# Shaping a nanobody against a Tox-MPTase4 domain

The target is a Tox-MPTase4 domain-containing protein from Flavobacteriales: MDQFKSFGELILFMKTSKTPKVGMFHAGTQQMILNKNCTEIVAFHELCHLKHFEEVGEIAYQGFSRLDKEMYVWKQILSNRGKWTKAELKDSLDYINRIRTEEYGLKPLIIK

The starting binder is a nanobody (VHH): QVQLQESGGGLVQAGGSLRLSCAASGSISGLLAMGWYRQAPGKQRELVAVITKEMTPYADSVKGRFTISRDNAKNTVYLQMDSLRPEDTAVYYCNARKRSGGIVDYWGQGTQVTVSS

This is the structural model for those sequences.
């Protein structure tokens, strides 16, 4: 079993599959689970949730809306935009815009 | 090694306003976040608002009524509380979260806010 790092708990890679599986960060247990074959941007996305949790603490983090948590990640992706391909940026933009429009009734963001 | 002093709590009628202050002193370099939390009797401490370098998130229950702000020259964080409701009654705690090797939380002693109906 591959282990990556721990924030007081084990972080485990899931077994390999033909398609990348979604990563996840579970704030209640401070666990991060990544597919062994996940892309760098998927891993970065989940590490941003961990970074956010570390910056604000458990009580604040658990009190934030899904939009607040995902907007933090989007801002980190955008501030590091030189690391990503156009396709990766578009996928990340589509992800945050799905949340914004479908769950919150907000206008989509635009990258210039 | 960070000291936090809250002030500004008190008794207020529903619909009224209060402004809380939290002055930070001591070794204040490396602060990640400052914020306000509250705890009503018999309940767990919950987020009210936090201010970081990048974001200023609020609990859903206070959005549009409370505003957090910071005066960096005075190392002071404020919570402007408008349209107060009886359910806002709680002890309000200031928090400072600092990176200094590890992550350390500092808490004030709390200030009581009581909102009468």
């Amino acid at each position: 079993m591959d282990q990556f790092k721990s924030f007081g708990e084990l972080i485990l890679f899931m077994k390999t599959s033909k398609t990348p599986k979604v990563g996840m960060f579970h704030a209640g247990t401070q666990q991060m689970i990544l597919n062994k074959n996940c892309t760098e941007i998927v891993a970065f996305h989940e590490l941003c949730h961990l970074k956010h949790f570390e910056e604000v603490g458990e009580i604040a983090y658990q009190g934030f809306s899904r939009l607040d948590k995902e907007m933090y990640v989007w801002k980190q992706i955008l501030s590091n935009r030189g690391k990503w391909t156009k396709a990766e940026l578009k996928d990340s933009l589509d992800y945050i815009n799905r949340i914004r429009t479908e769950e919150y009734g907000l206008k989509p963001l635009i990258i210039k | 090694q960070v000291q936090l002093q809250e002030s500004g709590g008190g008794l207020v009628q529903a619909g009224g306003s209060l402004r809380l202050s939290c002055a930070a002193s001591g070794s204040i370099s490396g602060l990640l976040a400052m914020g306000w939390y509250r705890q009503a009797p018999g309940k767990q401490r919950e987020l009210v608002a936090v201010i970081t370098k990048e974001m200023t998130p609020y609990a859903d229950s206070v959005k549009g009524r409370f505003t957090i702000s910071r005066d960096n020259a005075k190392n002071t964080v404020y919570l402007q509380m408008d349209s107060l409701r009886p359910e806002d009654t709680a002890v309000y705690y200031c928090n400072a979260r600092k990176r200094s090797g590890g992550i350390v939380d500092y808490w004030g002693q709390g200030t009581q806010v009581t909102v009468s109906s």

The target site is mostly helical. It offers charged side chains (Lys51, Glu54, Glu55, Asp68), small or aliphatic residues (Val56, Ile59, Ala60, Gly63) and rings (His52, Tyr72), with Gly57 and Phe64 in loops.

All structures and binding effects here are computed, not measured. Edits always refer to the binder, and numbering is sequential along each chain. The starting design cannot be placed on the target with confidence.

## 1. Met55→Tyr

With Met55→Tyr in CDR2, predicted affinity rises. The binder now has a defined pose, with Tyr55 against target His52 and Tyr72. A rigid ring probably suits these aromatic neighbours better than flexible methionine does. This mutant becomes the best design so far.

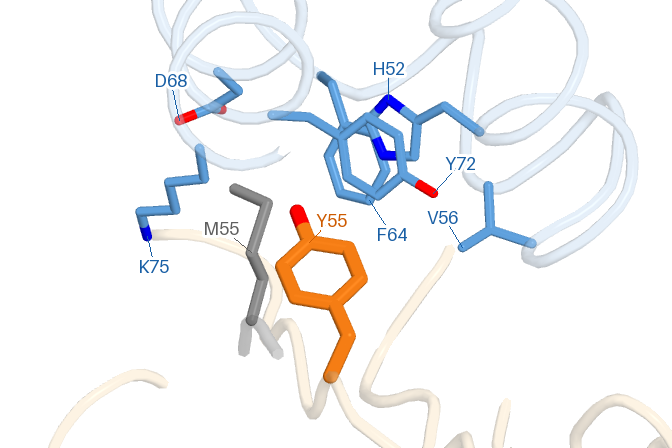
Met55→Tyr near target His52, Phe64 and Tyr72, with the old side chain gray, the new one orange and target residues blue. Only one of the repeated predictions is pictured each time, with dashes for its possible hydrogen bonds; a bond that most other predictions lack is treated as absent in the text.

## 2. Arg97→Tyr

Arg97→Tyr, in CDR3, is predicted to be strongly affinity-lowering. Arginine hydrogen-bonds to the backbone of target Glu54 and lies against Val56 and Gly57, whereas the mutant has no reliable placement. Losing that bond may be costly in this setting, and Arg97 stays.

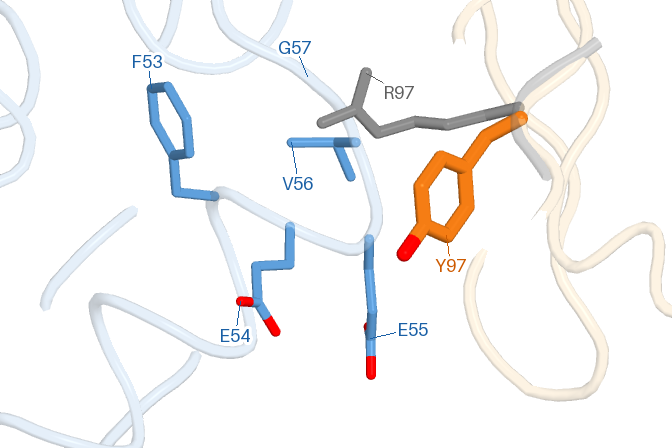
Arg97→Tyr laid onto the earlier pose, beside target Glu54, Val56 and Gly57.

## 3. Thr52→Ser

After Thr52→Ser in CDR2, computed affinity is greatly reduced. The edit removes only a methyl group, yet the pose becomes uncertain. Thr52 has no steady target contact here, so contacts do not explain the loss. Threonine is kept.

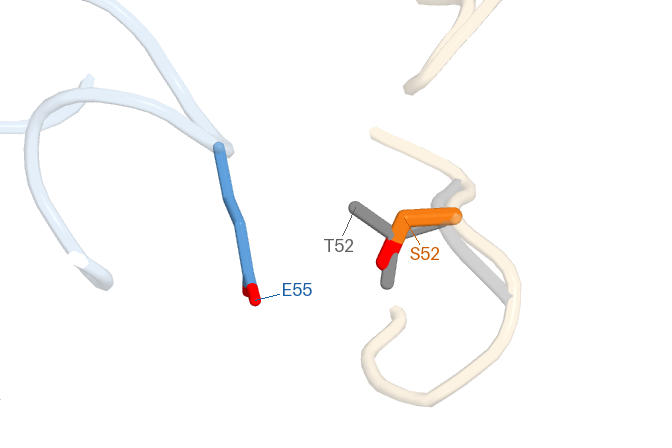
Thr52→Ser laid onto the earlier pose, near target Glu55.

## 4. Gly30→Ser, Tyr55→Met and Lys98→Arg

Relative to the best design so far, Gly30→Ser, Tyr55→Met and Lys98→Arg seem to disfavor the modelled complex. Gly30 (CDR1) and Lys98 (CDR3) have no lasting target contacts, while Tyr55 meets target His52 and Tyr72. The mutant's placement is unclear, plausibly because that ring is gone, as it is in the starting design. None of the edits is kept.

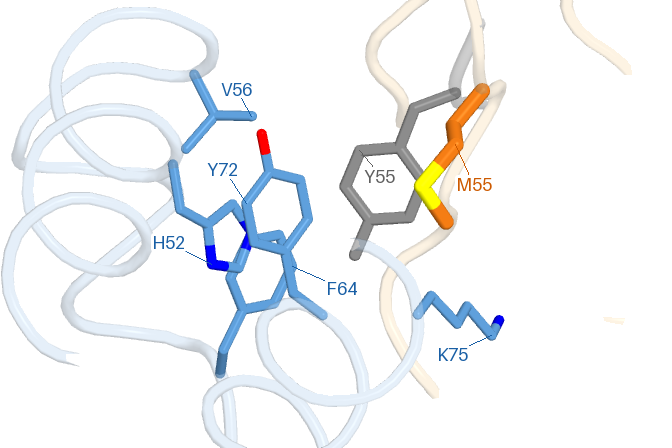
Tyr55→Met laid onto the earlier pose, near target His52 and Tyr72.

## 5. Pro57→Trp

With Pro57→Trp in CDR2, predicted affinity falls sharply. Proline rests against target Phe64, but with tryptophan no dependable pose emerges. The surroundings in this design may not accommodate the larger ring and freer backbone. Pro57 remains.

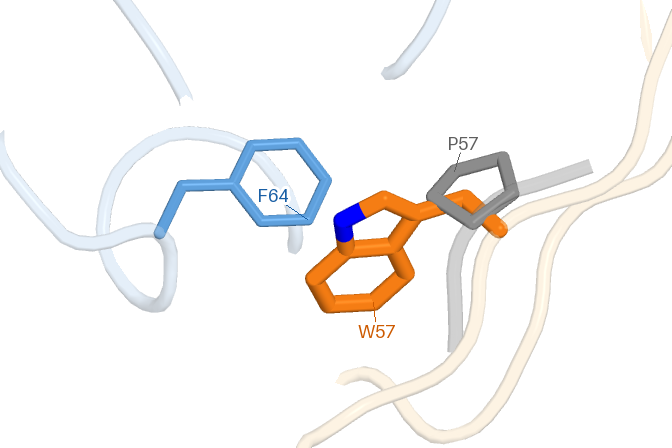
Pro57→Trp laid onto the earlier pose, beside target Phe64.

## 6. Arg97→Phe

Arg97→Phe is also computed to be strongly affinity-lowering. Phenylalanine's side chain cannot donate arginine's hydrogen bond to the target Glu54 backbone, which may be why the binder no longer settles. The edit is dropped.

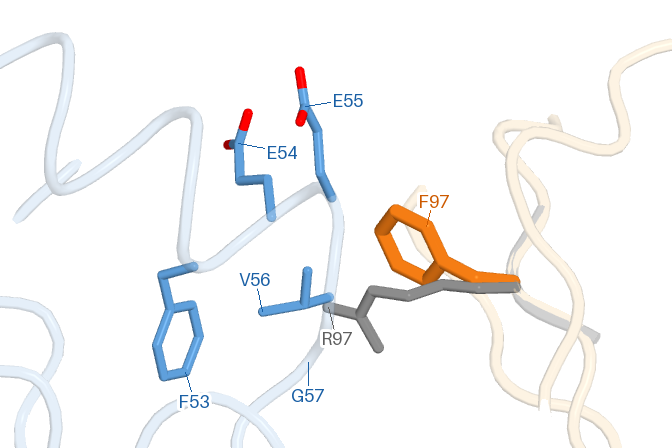
Arg97→Phe laid onto the earlier pose, beside target Glu54, Val56 and Gly57.

## 7. Arg97→His

Expected affinity after Arg97→His is much reduced, and the pose is unresolved. Histidine can donate a hydrogen bond, but it is shorter and mostly neutral, so it may not reach the target backbone as arginine does. Arginine stays.

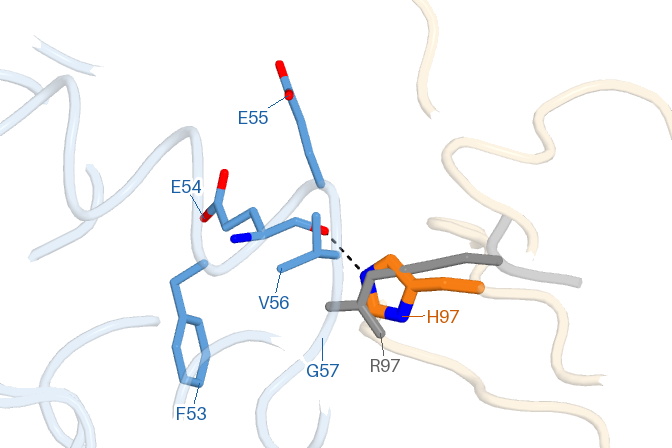
Arg97→His beside target Glu54, Val56 and Gly57.

## 8. Arg97→Asn

Arg97→Asn seems to strongly disfavor the modelled complex and is discarded. Again there is no trustworthy placement. A short amide probably cannot both reach the target Glu54 backbone and cover Val56 and Gly57, so polarity alone appears insufficient.

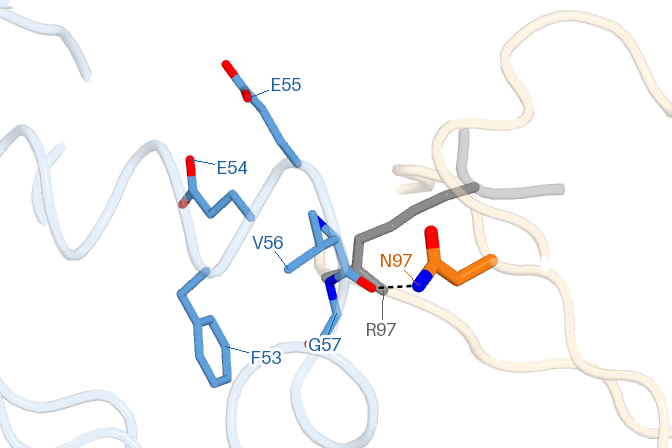
Arg97→Asn beside target Glu54, Val56 and Gly57.

## 9. Ile103→Ser

With Ile103→Ser in CDR3, predicted affinity holds roughly steady. Isoleucine leans on target Glu54, while serine hydrogen-bonds to that residue's backbone. One contact seems to compensate for the other, and the best design so far keeps Ile103.

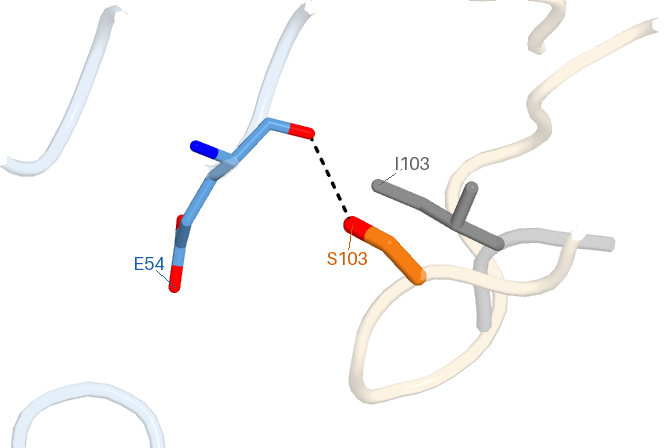
Ile103→Ser beside target Glu54.

## 10. Ala33→His

Ala33→His, in CDR1, is predicted to be strongly affinity-lowering. Alanine only grazes target Glu55, and the histidine mutant has no clear pose. There may be too little room for a ring, so Ala33 is retained.

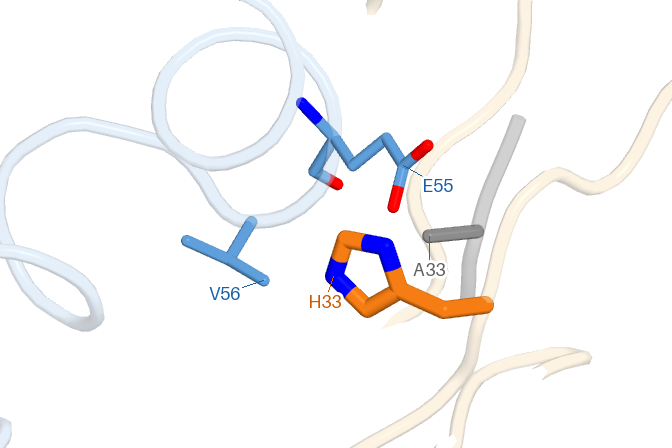
Ala33→His near target Glu55 and Val56.

## 11. Leu32→Tyr

After Leu32→Tyr in CDR1, computed affinity is far lower, and the binder's position becomes doubtful. Leucine's faint contact with target Glu54 hardly explains this, though it may help shape its own loop. Leu32 stays.

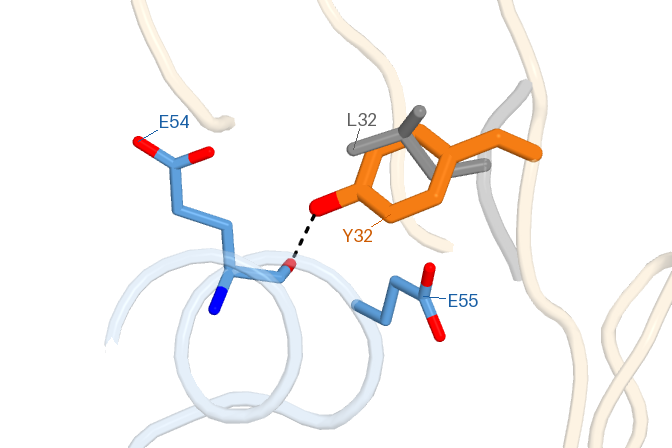
Leu32→Tyr near target Glu54 and Glu55.

## 12. Leu32→Ala, Tyr55→Met and Ile103→Leu

Together, Leu32→Ala, Tyr55→Met and Ile103→Leu seem to strongly disfavor the modelled complex. They alter both hydrophobic side chains near target Glu54 and remove the ring that meets His52 and Tyr72. No reliable pose remains, and their separate effects are unknown. All are dropped.

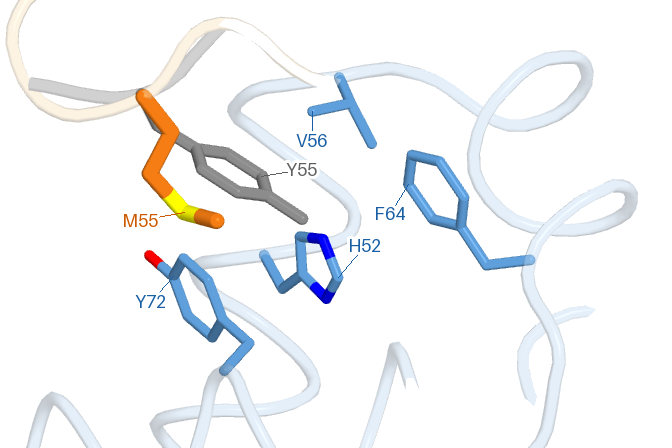
Tyr55→Met laid onto the earlier pose, near target His52, Val56, Phe64 and Tyr72.

## 13. Val50→Phe, Tyr55→Val and Arg97→Glu

With Val50→Phe, Tyr55→Val and Arg97→Glu, predicted affinity falls steeply and the pose is lost. Val50 (CDR2), which brushes target Val56 and Ala60, becomes bulky, while position 55 loses its ring. Glu97 puts a negative charge near target Glu54 and Glu55. Any of these could contribute, and none is kept.

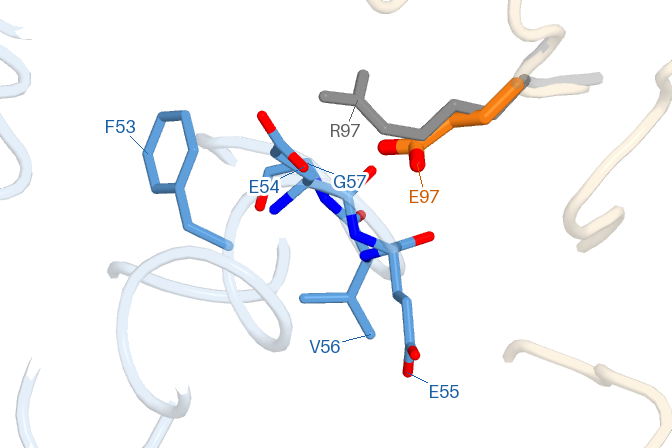
Arg97→Glu laid onto the earlier pose, near target Glu54, Glu55 and Val56.

## 14. Leu32→Lys, Tyr55→Val and Arg97→His

The combination of Leu32→Lys, Tyr55→Val and Arg97→His is computed to be strongly affinity-lowering. Lysine might complement target Glu54, but the Tyr55 ring and the Arg97 hydrogen bond are both removed, and placement is uncertain. Arg97→His is already damaging alone, so we learn little about the other edits. The mutant is set aside.

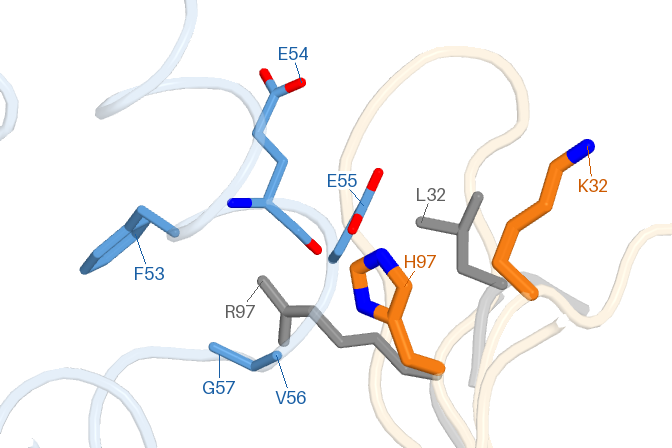
Arg97→His and Leu32→Lys laid onto the earlier pose, near target Glu54, Glu55 and Val56.

## 15. Pro57→Asn

Predicted affinity after Pro57→Asn is improved. Asparagine keeps proline's contact with target Phe64 and adds a hydrogen bond to Asp68, a likely source of the gain. Elsewhere, binder Leu32 now meets target Glu55, and binder Val50 meets Val56 and Phe64, while binder Trp107 loses contact with Ile59. This mutant becomes the best design so far.

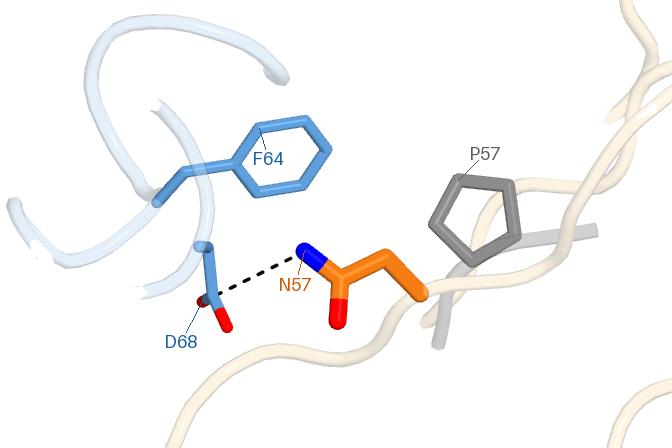
Pro57→Asn beside target Phe64 and Asp68.

## 16. Asn57→Trp, Arg97→Tyr and Val104→Thr

Relative to the best design so far, Asn57→Trp, Arg97→Tyr and Val104→Thr seem to favor the modelled complex, and all are kept. Trp57 preserves the contact with target Phe64 and the hydrogen bond to Asp68, and now also lies against Asp68. Tyr97 gives up the bond to the target Glu54 backbone but covers Glu55 as well as Val56 and Gly57. Position 104 (CDR3) has no steady target contact before or after.

Elsewhere, binder Tyr37 gains a hydrogen bond to the target Ala60 backbone, and binder Thr52 touches and hydrogen-bonds to Glu55. Binder Asp60 is no longer close to the like-charged target Asp68. The Leu32 and Val50 contacts with target Glu55 and Phe64, respectively, disappear.

Trp57 and Tyr97 each fare very badly as single edits, yet here they are part of a gain. The interface may readjust around them jointly, but no edit can be credited alone.

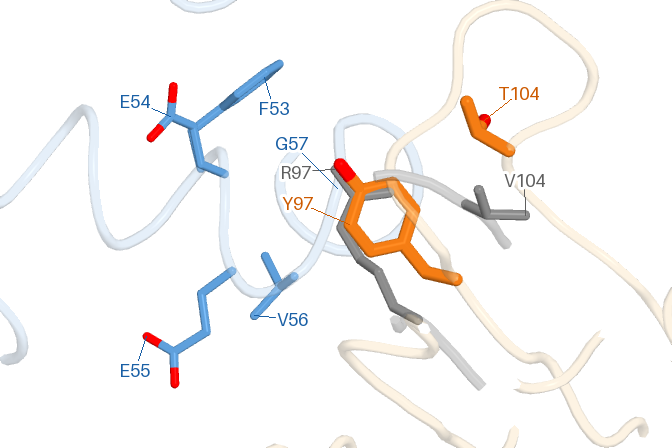
Arg97→Tyr and Val104→Thr, with target Glu54, Glu55, Val56 and Gly57.

## What this target wants from a binder

Mutant 16 is the best overall, carrying Met55→Tyr, Pro57→Trp, Arg97→Tyr and Val104→Thr. It is predicted to bind far better than the start, with moderate confidence in the interface.

Final sequence: QVQLQESGGGLVQAGGSLRLSCAASGSISGLLAMGWYRQAPGKQRELVAVITKEYTWYADSVKGRFTISRDNAKNTVYLQMDSLRPEDTAVYYCNAYKRSGGITDYWGQGTQVTVSS

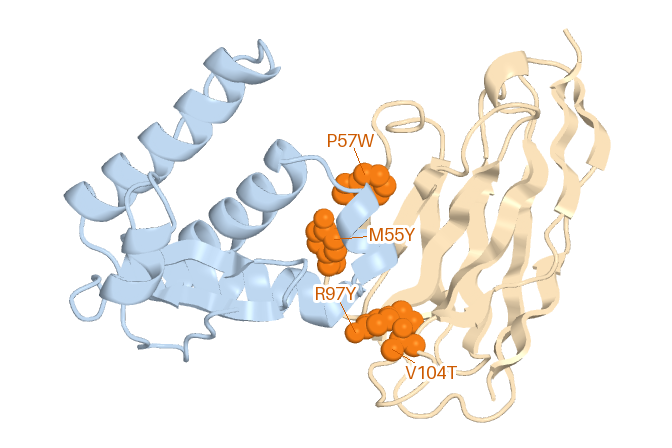
The final complex, with the target pale blue, the binder pale orange and side chains that differ from the start as orange spheres.

The predictions favor an interface centred on CDR2. Binder position 55 suits tyrosine, which finally hydrogen-bonds to target His52 and contacts Val56, Phe64 and Tyr72. Position 57 suits a side chain that lies against target Phe64 while donating a hydrogen bond to Asp68: asparagine, or tryptophan in the final combination. Binder Thr52 bonds to target Glu55, binder Glu54 forms a salt bridge with Lys51, and binder Val50 touches Val56.

In CDR3, position 97 needs to cover target Val56 and Gly57, with arginine or, alongside the accompanying edits, tyrosine. Binder Arg99 rests on target Glu54, and binder Asp105 on Ile59. The framework adds hydrophobic surface, with Tyr37 and Trp107 against target Ile59 and Leu47 against Ala60 and Phe64.

The predictions argue against removing the Tyr55 ring, trimming Thr52 to serine, putting rings at 32 or 33, and replacing Arg97 on its own. They also favor judging Trp57 and Tyr97 in combination, since testing each singly would have ruled both out.